# Side-chain fit along a helical face of a DUF2383 protein

A surface rich in leucine and methionine offers a binder few directional bonds, so recognition must rely largely on shape. The DUF2383 domain-containing protein from Bacillota posed this problem along a helical stretch from M68 to M84, where polar residues such as K73 and Q81 interrupt a mostly nonpolar face.

Target sequence: MNGNAELLNFVYQNAQMGVNTMKQIIDLVGEGALKEYLRKQLVGYEEFQQKARKMLNENGCDENEIGMLDRLKTYLMINAQTMMDRGEDHIAKMLITGSNMGIVEAVQNRKRYENAEKEILKLMEQLQHFEEKNVEELKKFL

The starting design was a three-helix minibinder of 66 residues.

Starting sequence: MDEKLKKFGDEVMNMTVDEMIDSLEDIRKDIAEKIDGLSGEEKKDAKIKYKAVTEWIKLLKAYRNN

In silico complex, binder last:
């Protein structure tokens, strides 16, 4: 088992959660630097989502819309807590938490499926770096 | 209403899928029962929460059916 589909589905599902989170939170944030940053991140997550879907379809696979339960629970936790406290520092804290979990899982999946195709492993690396940069940028709003 | 949503956020990591759906459906029902008595920003906020909870229920039901 080379893990090609597993890694691509991880990218797709991580990006899908990012898109859904950005869409819900952008409307809660007032006009300013954070909102503009989140609009940029939405575009970034959409690009990962589309690339993962394309690569899955090129390998004869359909994307899996439903990820691991813990990821779904984390998504729900972050979004529920953001509905309760819309301060920019709180939003940044919650988004950093979600991105760090994605980074940990990306590292674990790259190790677990290290024999996957190089193009797919590169996409995983790009996703991990995207989330790492996201954590760095979000600290500016704490 | 906000009390239940806060509790959901605090406890979701320890819930089963069915518990999450039941809790969210109860939250949505509470919002729906109160929304007609709200106005201005409170009503707008309630509509945002109602829409979000509805999407979360859809995600959970899709997960359960796969």
């Amino acid at each position: 088992m080379n893990g090609n589909a597993e890694l691509l589905n991880f990218v797709y599902q991580n990006a899908q959660m990012g898109v859904n989170t950005m869409k819900q939170i952008i409307d809660l944030v007032g006009e300013g630097a954070l909102k503009e940053y989140l609009r940029k991140q939405l575009v970034g997550y959409e690009e990962f989502q589309q690339k993962a879907r394309k690569m899955l379809n090129e390998n004869g696979c359909d994307e899996n819309e439903i990820g691991m339960l813990d990821r779904l629970k984390t998504y729900l936790m972050i979004n529920a807590q953001t509905m309760m406290d819309r301060g920019e520092d709180h939003i940044a804290k919650m988004l950093i938490t979600g991105s760090n979990m994605g980074i940990v899982e990306a590292v674990q999946n790259r190790k677990r499926y290290e024999n996957a195709e190089k193009e797919i492993l590169k996409l995983m690396e790009q996703l991990q770096h995207f989330e790492e940069k996201n954590v760095e940028e979000l600290k500016k709003f704490l | 209403m906000d009390e239940k949503l806060k509790k959901f956020g605090d406890e979701v990591m320890n819930m089963t899928v069915d518990e999450m759906i039941d809790s969210l459906e109860d939250i949505r029902k509470d919002i729906a029962e109160k929304i007609d008595g709200l106005s201005g920003e409170e009503k707008k906020d309630a509509k945002i929460k109602y829409k979000a909870v509805t999407e979360w229920i859809k995600l959970l039901k899709a997960y359960r059916n796969n």

All structures and binding effects described here were model predictions, and experiments might show otherwise. Each variant was built from the incumbent, the best design up to that point, and compared with it.

## The contacts around target L72 and L76

Replacing L with Y at position 59 and L with K at position 60 sharply weakened predicted engagement with the target. In helix 3, L59 had grazed target L72 and Y75, while L60 had rested against target L72 and L76. The variant could not be placed reliably. A charge among leucines may have been costly, but the added ring could also have contributed.

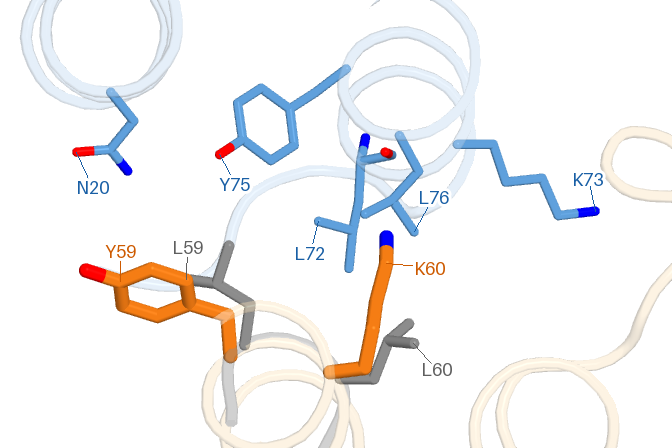
L to Y at position 59 and L to K at position 60, laid onto the earlier pose near target L72, Y75 and L76, with old side chains gray, new ones orange and target residues blue. These views use one predicted model apiece and draw its polar contacts as dashes; the text counts only contacts that most of the models share.

M to F at position 20, with I to L at position 48, was expected to leave the binder holding the target far less tightly. M20 in helix 2 had lain against target K73, and I48 in helix 3 against target M83. No dependable pose emerged, and neither replacement could be singled out.

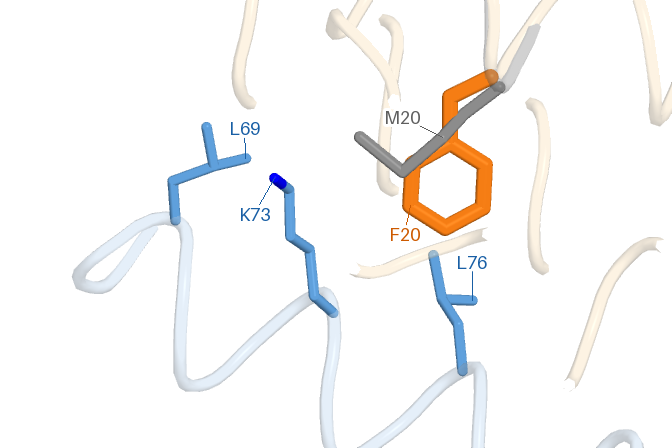
M to F at position 20, laid onto the earlier pose beside target L69, K73 and L76.

## Helix 1 and the adjoining loop

The variant with V to R at position 12 was modelled as a looser binder than the incumbent. Valine had touched target L76 and M77. Arginine kept M77, met target K73 and hydrogen-bonded to its backbone, but lost L76. The new bond apparently did not repay exchanging a compact nonpolar group for a charged one.

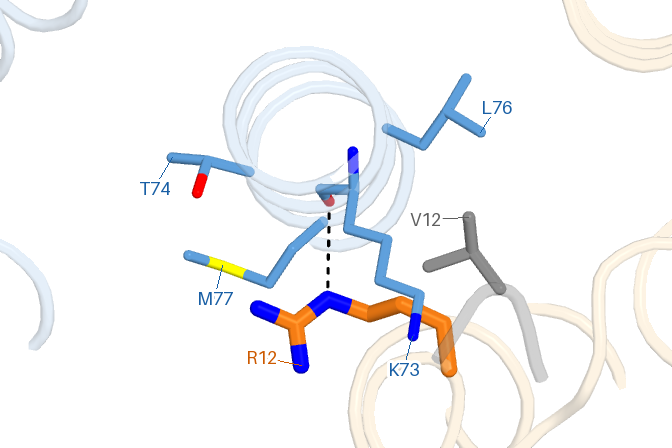
V to R at position 12, with target K73, T74, L76 and M77.

D to E at both positions 2 and 10 was predicted to be about neutral for binding. Residue 2 still touched target M84, and residue 10 lost only a marginal contact with target Q81. Both replacements preserved the charge, and the starting design remained the incumbent.

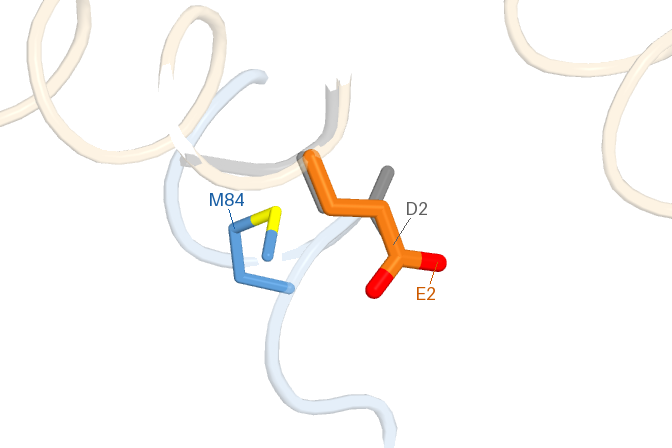
D to E at position 2, beside target M84.

D to N at position 2, together with M to K at position 13, was predicted to improve binding. N2 retained target M84. K13 kept the backbone hydrogen bond to target K73 but moved its side-chain contact to target T74, with which it also formed a hydrogen bond. Binder L5 additionally reached target A80. Credit could not be divided, and both replacements were carried forward.

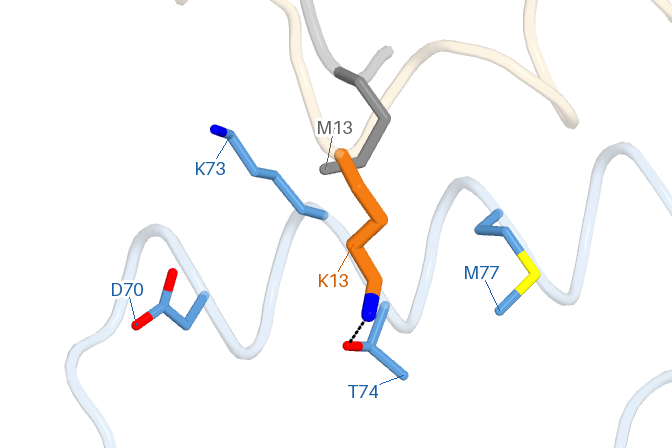
M to K at position 13, with target D70, K73, T74 and M77.

With M to L at position 15 and A to V at position 52, computed engagement fell steeply. Loop residue 15 kept its backbone hydrogen bond to target K73, and residue 52 in helix 3 made fuller contact with target M83. These contacts did not explain the loss.

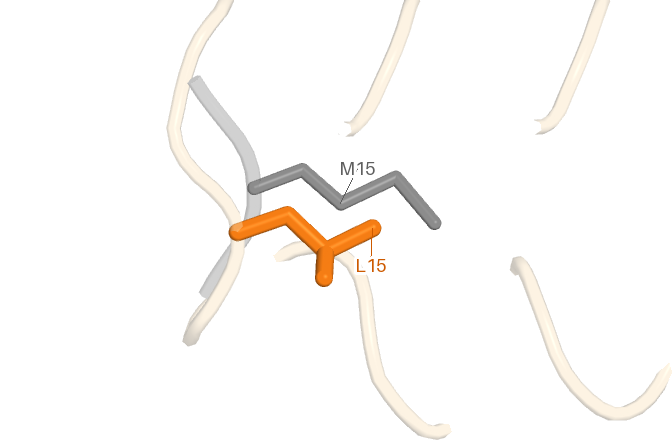
M to L at position 15, with no target residue near enough to be drawn.

## Helix 2 and the flanking contacts

M to W at position 20 was expected to loosen the binder's hold. Methionine had touched only target K73, whereas tryptophan also reached L69, L72 and L76. Despite further gains elsewhere, binder K13 and M15 lost their backbone hydrogen bonds to K73, and binder V17 lost L69. The ring seemingly made its contacts at its neighbours' expense.

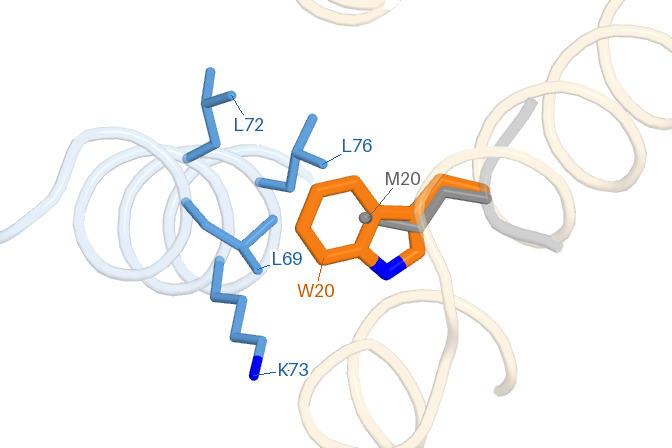
M to W at position 20, among target L69, L72, K73 and L76.

The variant carrying N to Y at position 2 and V to F at position 17 was predicted to bind more weakly than the incumbent. Y2 still met target M84, but F17 only brushed target L69, against which valine had nestled. Helix 1 gained some contacts while its L5 lost target A80 and M83, suggesting that the added bulk shifted the binder.

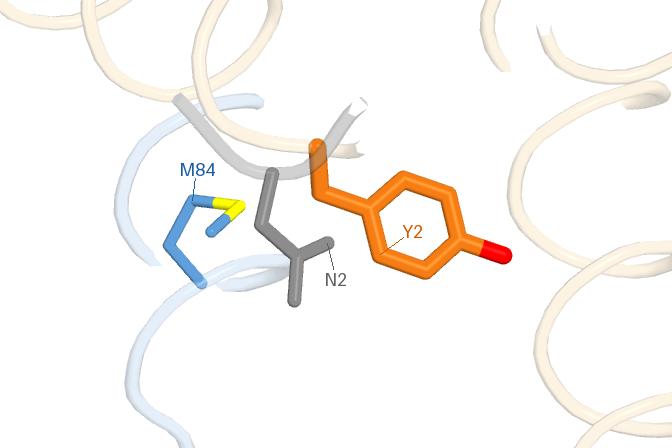
N to Y at position 2 beside target M84, with the old binder laid onto the new pose.

M to Y at position 20 was predicted to hurt binding severely. Where methionine had lain along target K73, tyrosine yielded no trustworthy complex. All three aromatics tried here belonged to poorer variants, which suggested a need for flexibility. Size alone was an insufficient explanation, since the larger tryptophan did less harm.

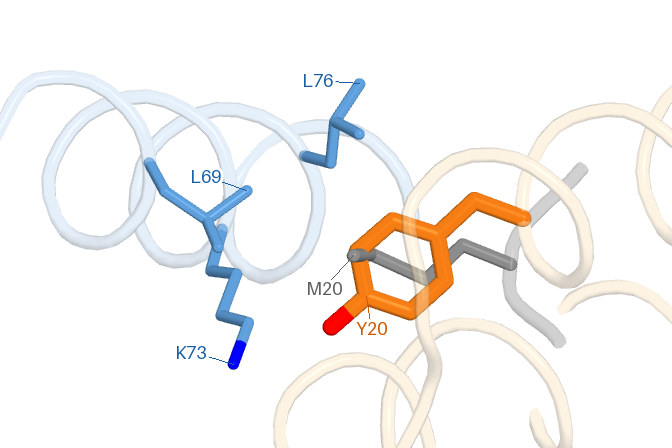
M to Y at position 20, with target L69, K73 and L76.

## Helix 3 and the neighbourhood of target Q81

K to E at position 13, combined with Y to F at position 63, was expected to impair binding. E13 kept the backbone bond to target K73 but lost both interactions with target T74. Residue 63 retained target L69 and traded M68 for I66 and L72. Either replacement might have been responsible, and a salt bridge gained between binder D45 and target R86 did not compensate.

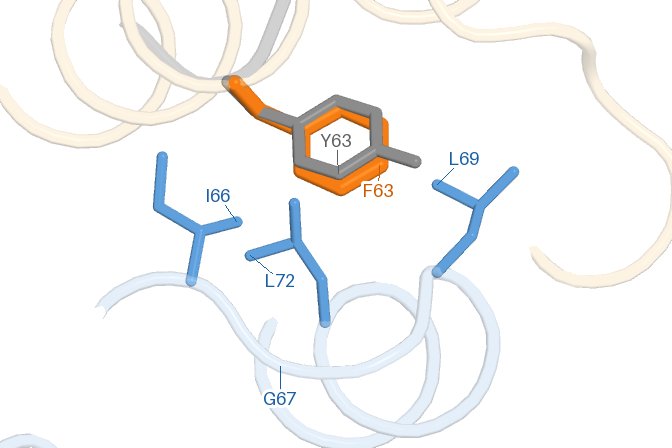
Y to F at position 63 near target I66, L69 and L72, with the old binder laid onto the new pose.

After L to V at position 59, modelled engagement faded. Leucine had by now settled against target L72, whereas valine only skimmed L72 and I66, and binder Y63 lost target M68. Valine was plausibly too short, and it also favors helices less than leucine does.

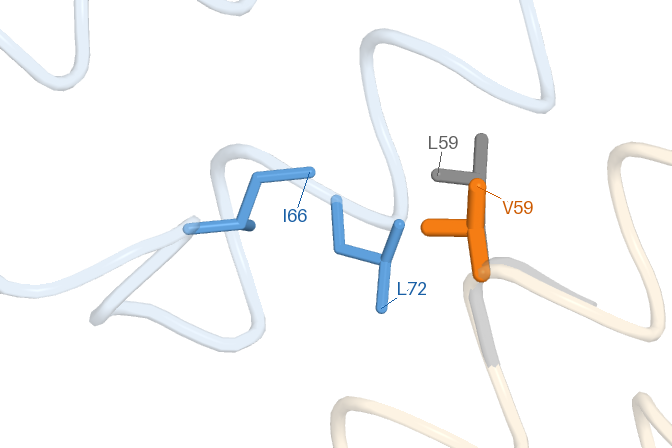
L to V at position 59 near target I66 and L72, with the old binder laid onto the new pose.

G to A at position 9 was predicted to leave the binder gripping the target more tightly. Glycine had made only faint contact with target M77, A80 and Q81, while alanine sat against Q81. Binder K6 gained target M84 as N2 lost it, and binder D10 lost a hydrogen bond to Q81. The methyl group may have filled a small gap and steadied helix 1. This variant became the incumbent.

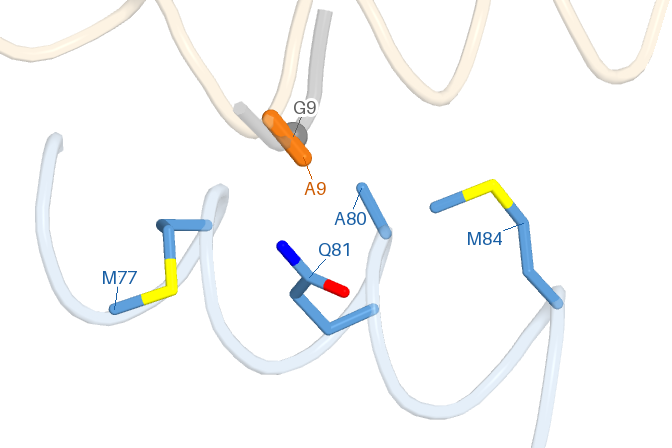
G to A at position 9, with target M77, A80, Q81 and M84.

The variant with L to N at position 60 was computed to be looser than the new incumbent. Leucine had fitted against target L72 and L76, which asparagine scarcely reached. As the earlier lysine variant had hinted, this patch appeared to need a nonpolar partner.

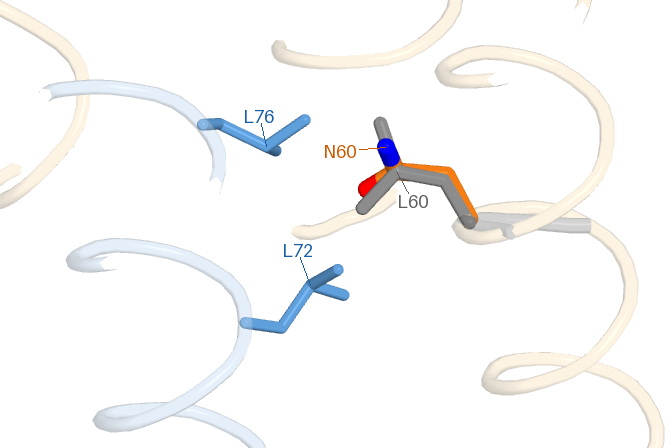
L to N at position 60 near target L72 and L76, with the old binder laid onto the new pose.

F to M at position 8, paired with Y to W at position 63, was predicted to damage binding greatly. F8 had contacted target L76, and Y63 had covered target M68, L69 and L72. Without a credible pose, the effects of losing one ring and enlarging another could not be separated.

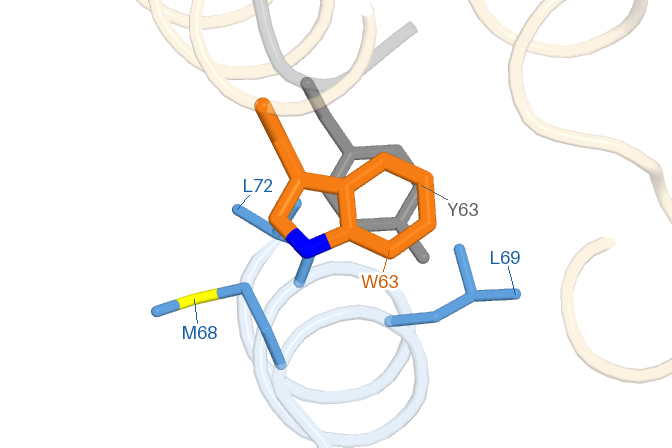
Y to W at position 63, with target M68, L69 and L72.

## The margins of the interface

K to M at position 13, with I to K at position 48, was expected to strengthen binding. In the incumbent, K13 had retained only its backbone bond to target K73. The restored methionine kept that bond and added nonpolar contact with the same residue. Position 48 had no lasting target contact before or after, although lysine might have suited solvent exposure better. Neither effect was isolated, and both replacements were kept.

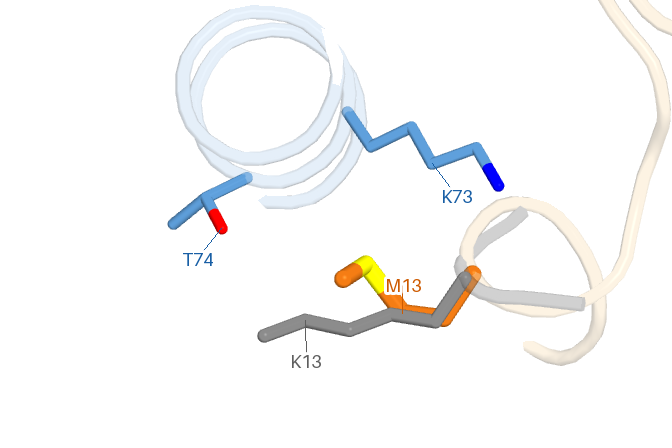
K to M at position 13, beside target K73 and T74.

With A to D at position 9 and Y to V at position 63, predicted engagement declined. D9 hydrogen-bonded to target Q81 and touched Q81 and M84. However, V63 lost target L69 and only grazed M68 and L72, while binder W56 lost target A80. A charge in a close space, reduced nonpolar coverage or both may have been responsible.

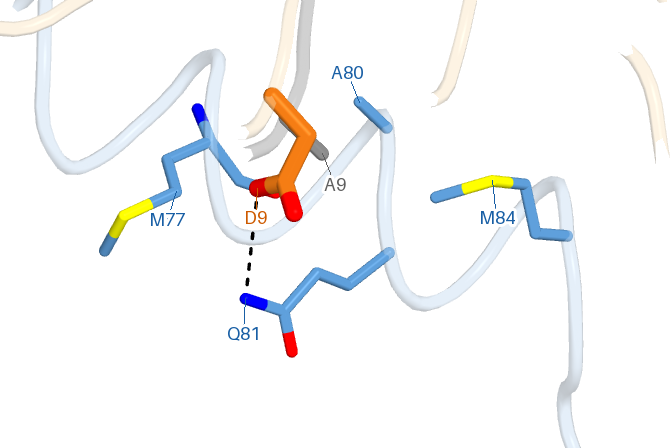
A to D at position 9, with target M77, A80, Q81 and M84.

A to K at position 32, with Y to P at position 63, left modelled binding about as tight as before. Residue 32 in helix 2 stayed clear of the target, and proline gave up all of tyrosine's contacts. The contacts did not explain this tolerance, which cautioned against blaming position 63 for earlier losses. The incumbent was retained.

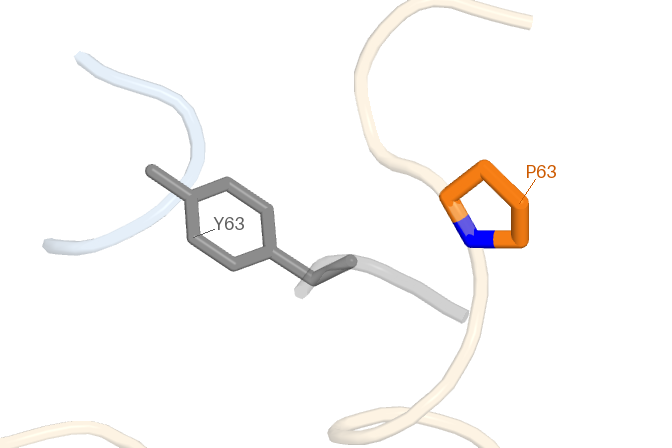
Y to P at position 63, with the old binder laid onto the new pose and no target residue near enough to be drawn.

## What the site favored

The best design carried D to N at position 2, G to A at position 9 and I to K at position 48, with position 13 back at methionine. It was predicted to bind far better than the start, through a confidently modelled interface.

Final sequence: MNEKLKKFADEVMNMTVDEMIDSLEDIRKDIAEKIDGLSGEEKKDAKKKYKAVTEWIKLLKAYRNN

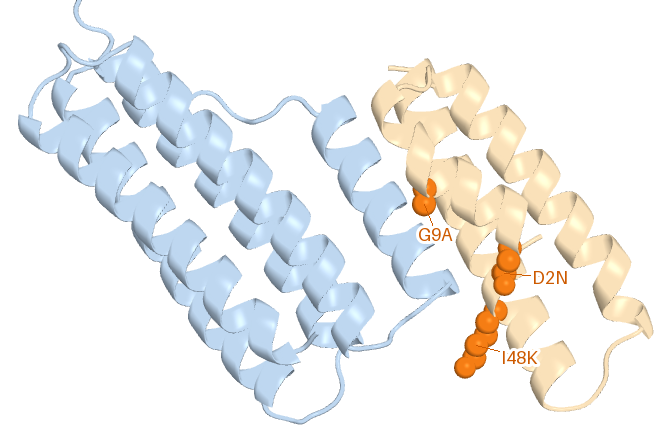
The final complex, with the target pale blue, the binder pale orange and side chains that differ from the start shown as orange spheres.

The predictions favored continuous nonpolar coverage of the target helix. Binder L5, F8 and W56 covered target L76, A80, M83 and M84 between them, although none was tested alone. Single replacements supported leucine at binder positions 59 and 60 against target L72 and L76, compact valine at 12, and alanine at 9 against target Q81. Around target K73, the preferred arrangement was flexible methionine at binder position 20 and backbone hydrogen bonds from residues 13 and 15. Binder V17 and Y63 covered target L69, though the need for tyrosine remained uncertain.

The predictions disfavored aromatic rings at binder position 20, arginine at 12, a shorter side chain at 59 and a polar one at 60. Additional contacts or hydrogen bonds were no guarantee of improvement, particularly when they displaced existing ones.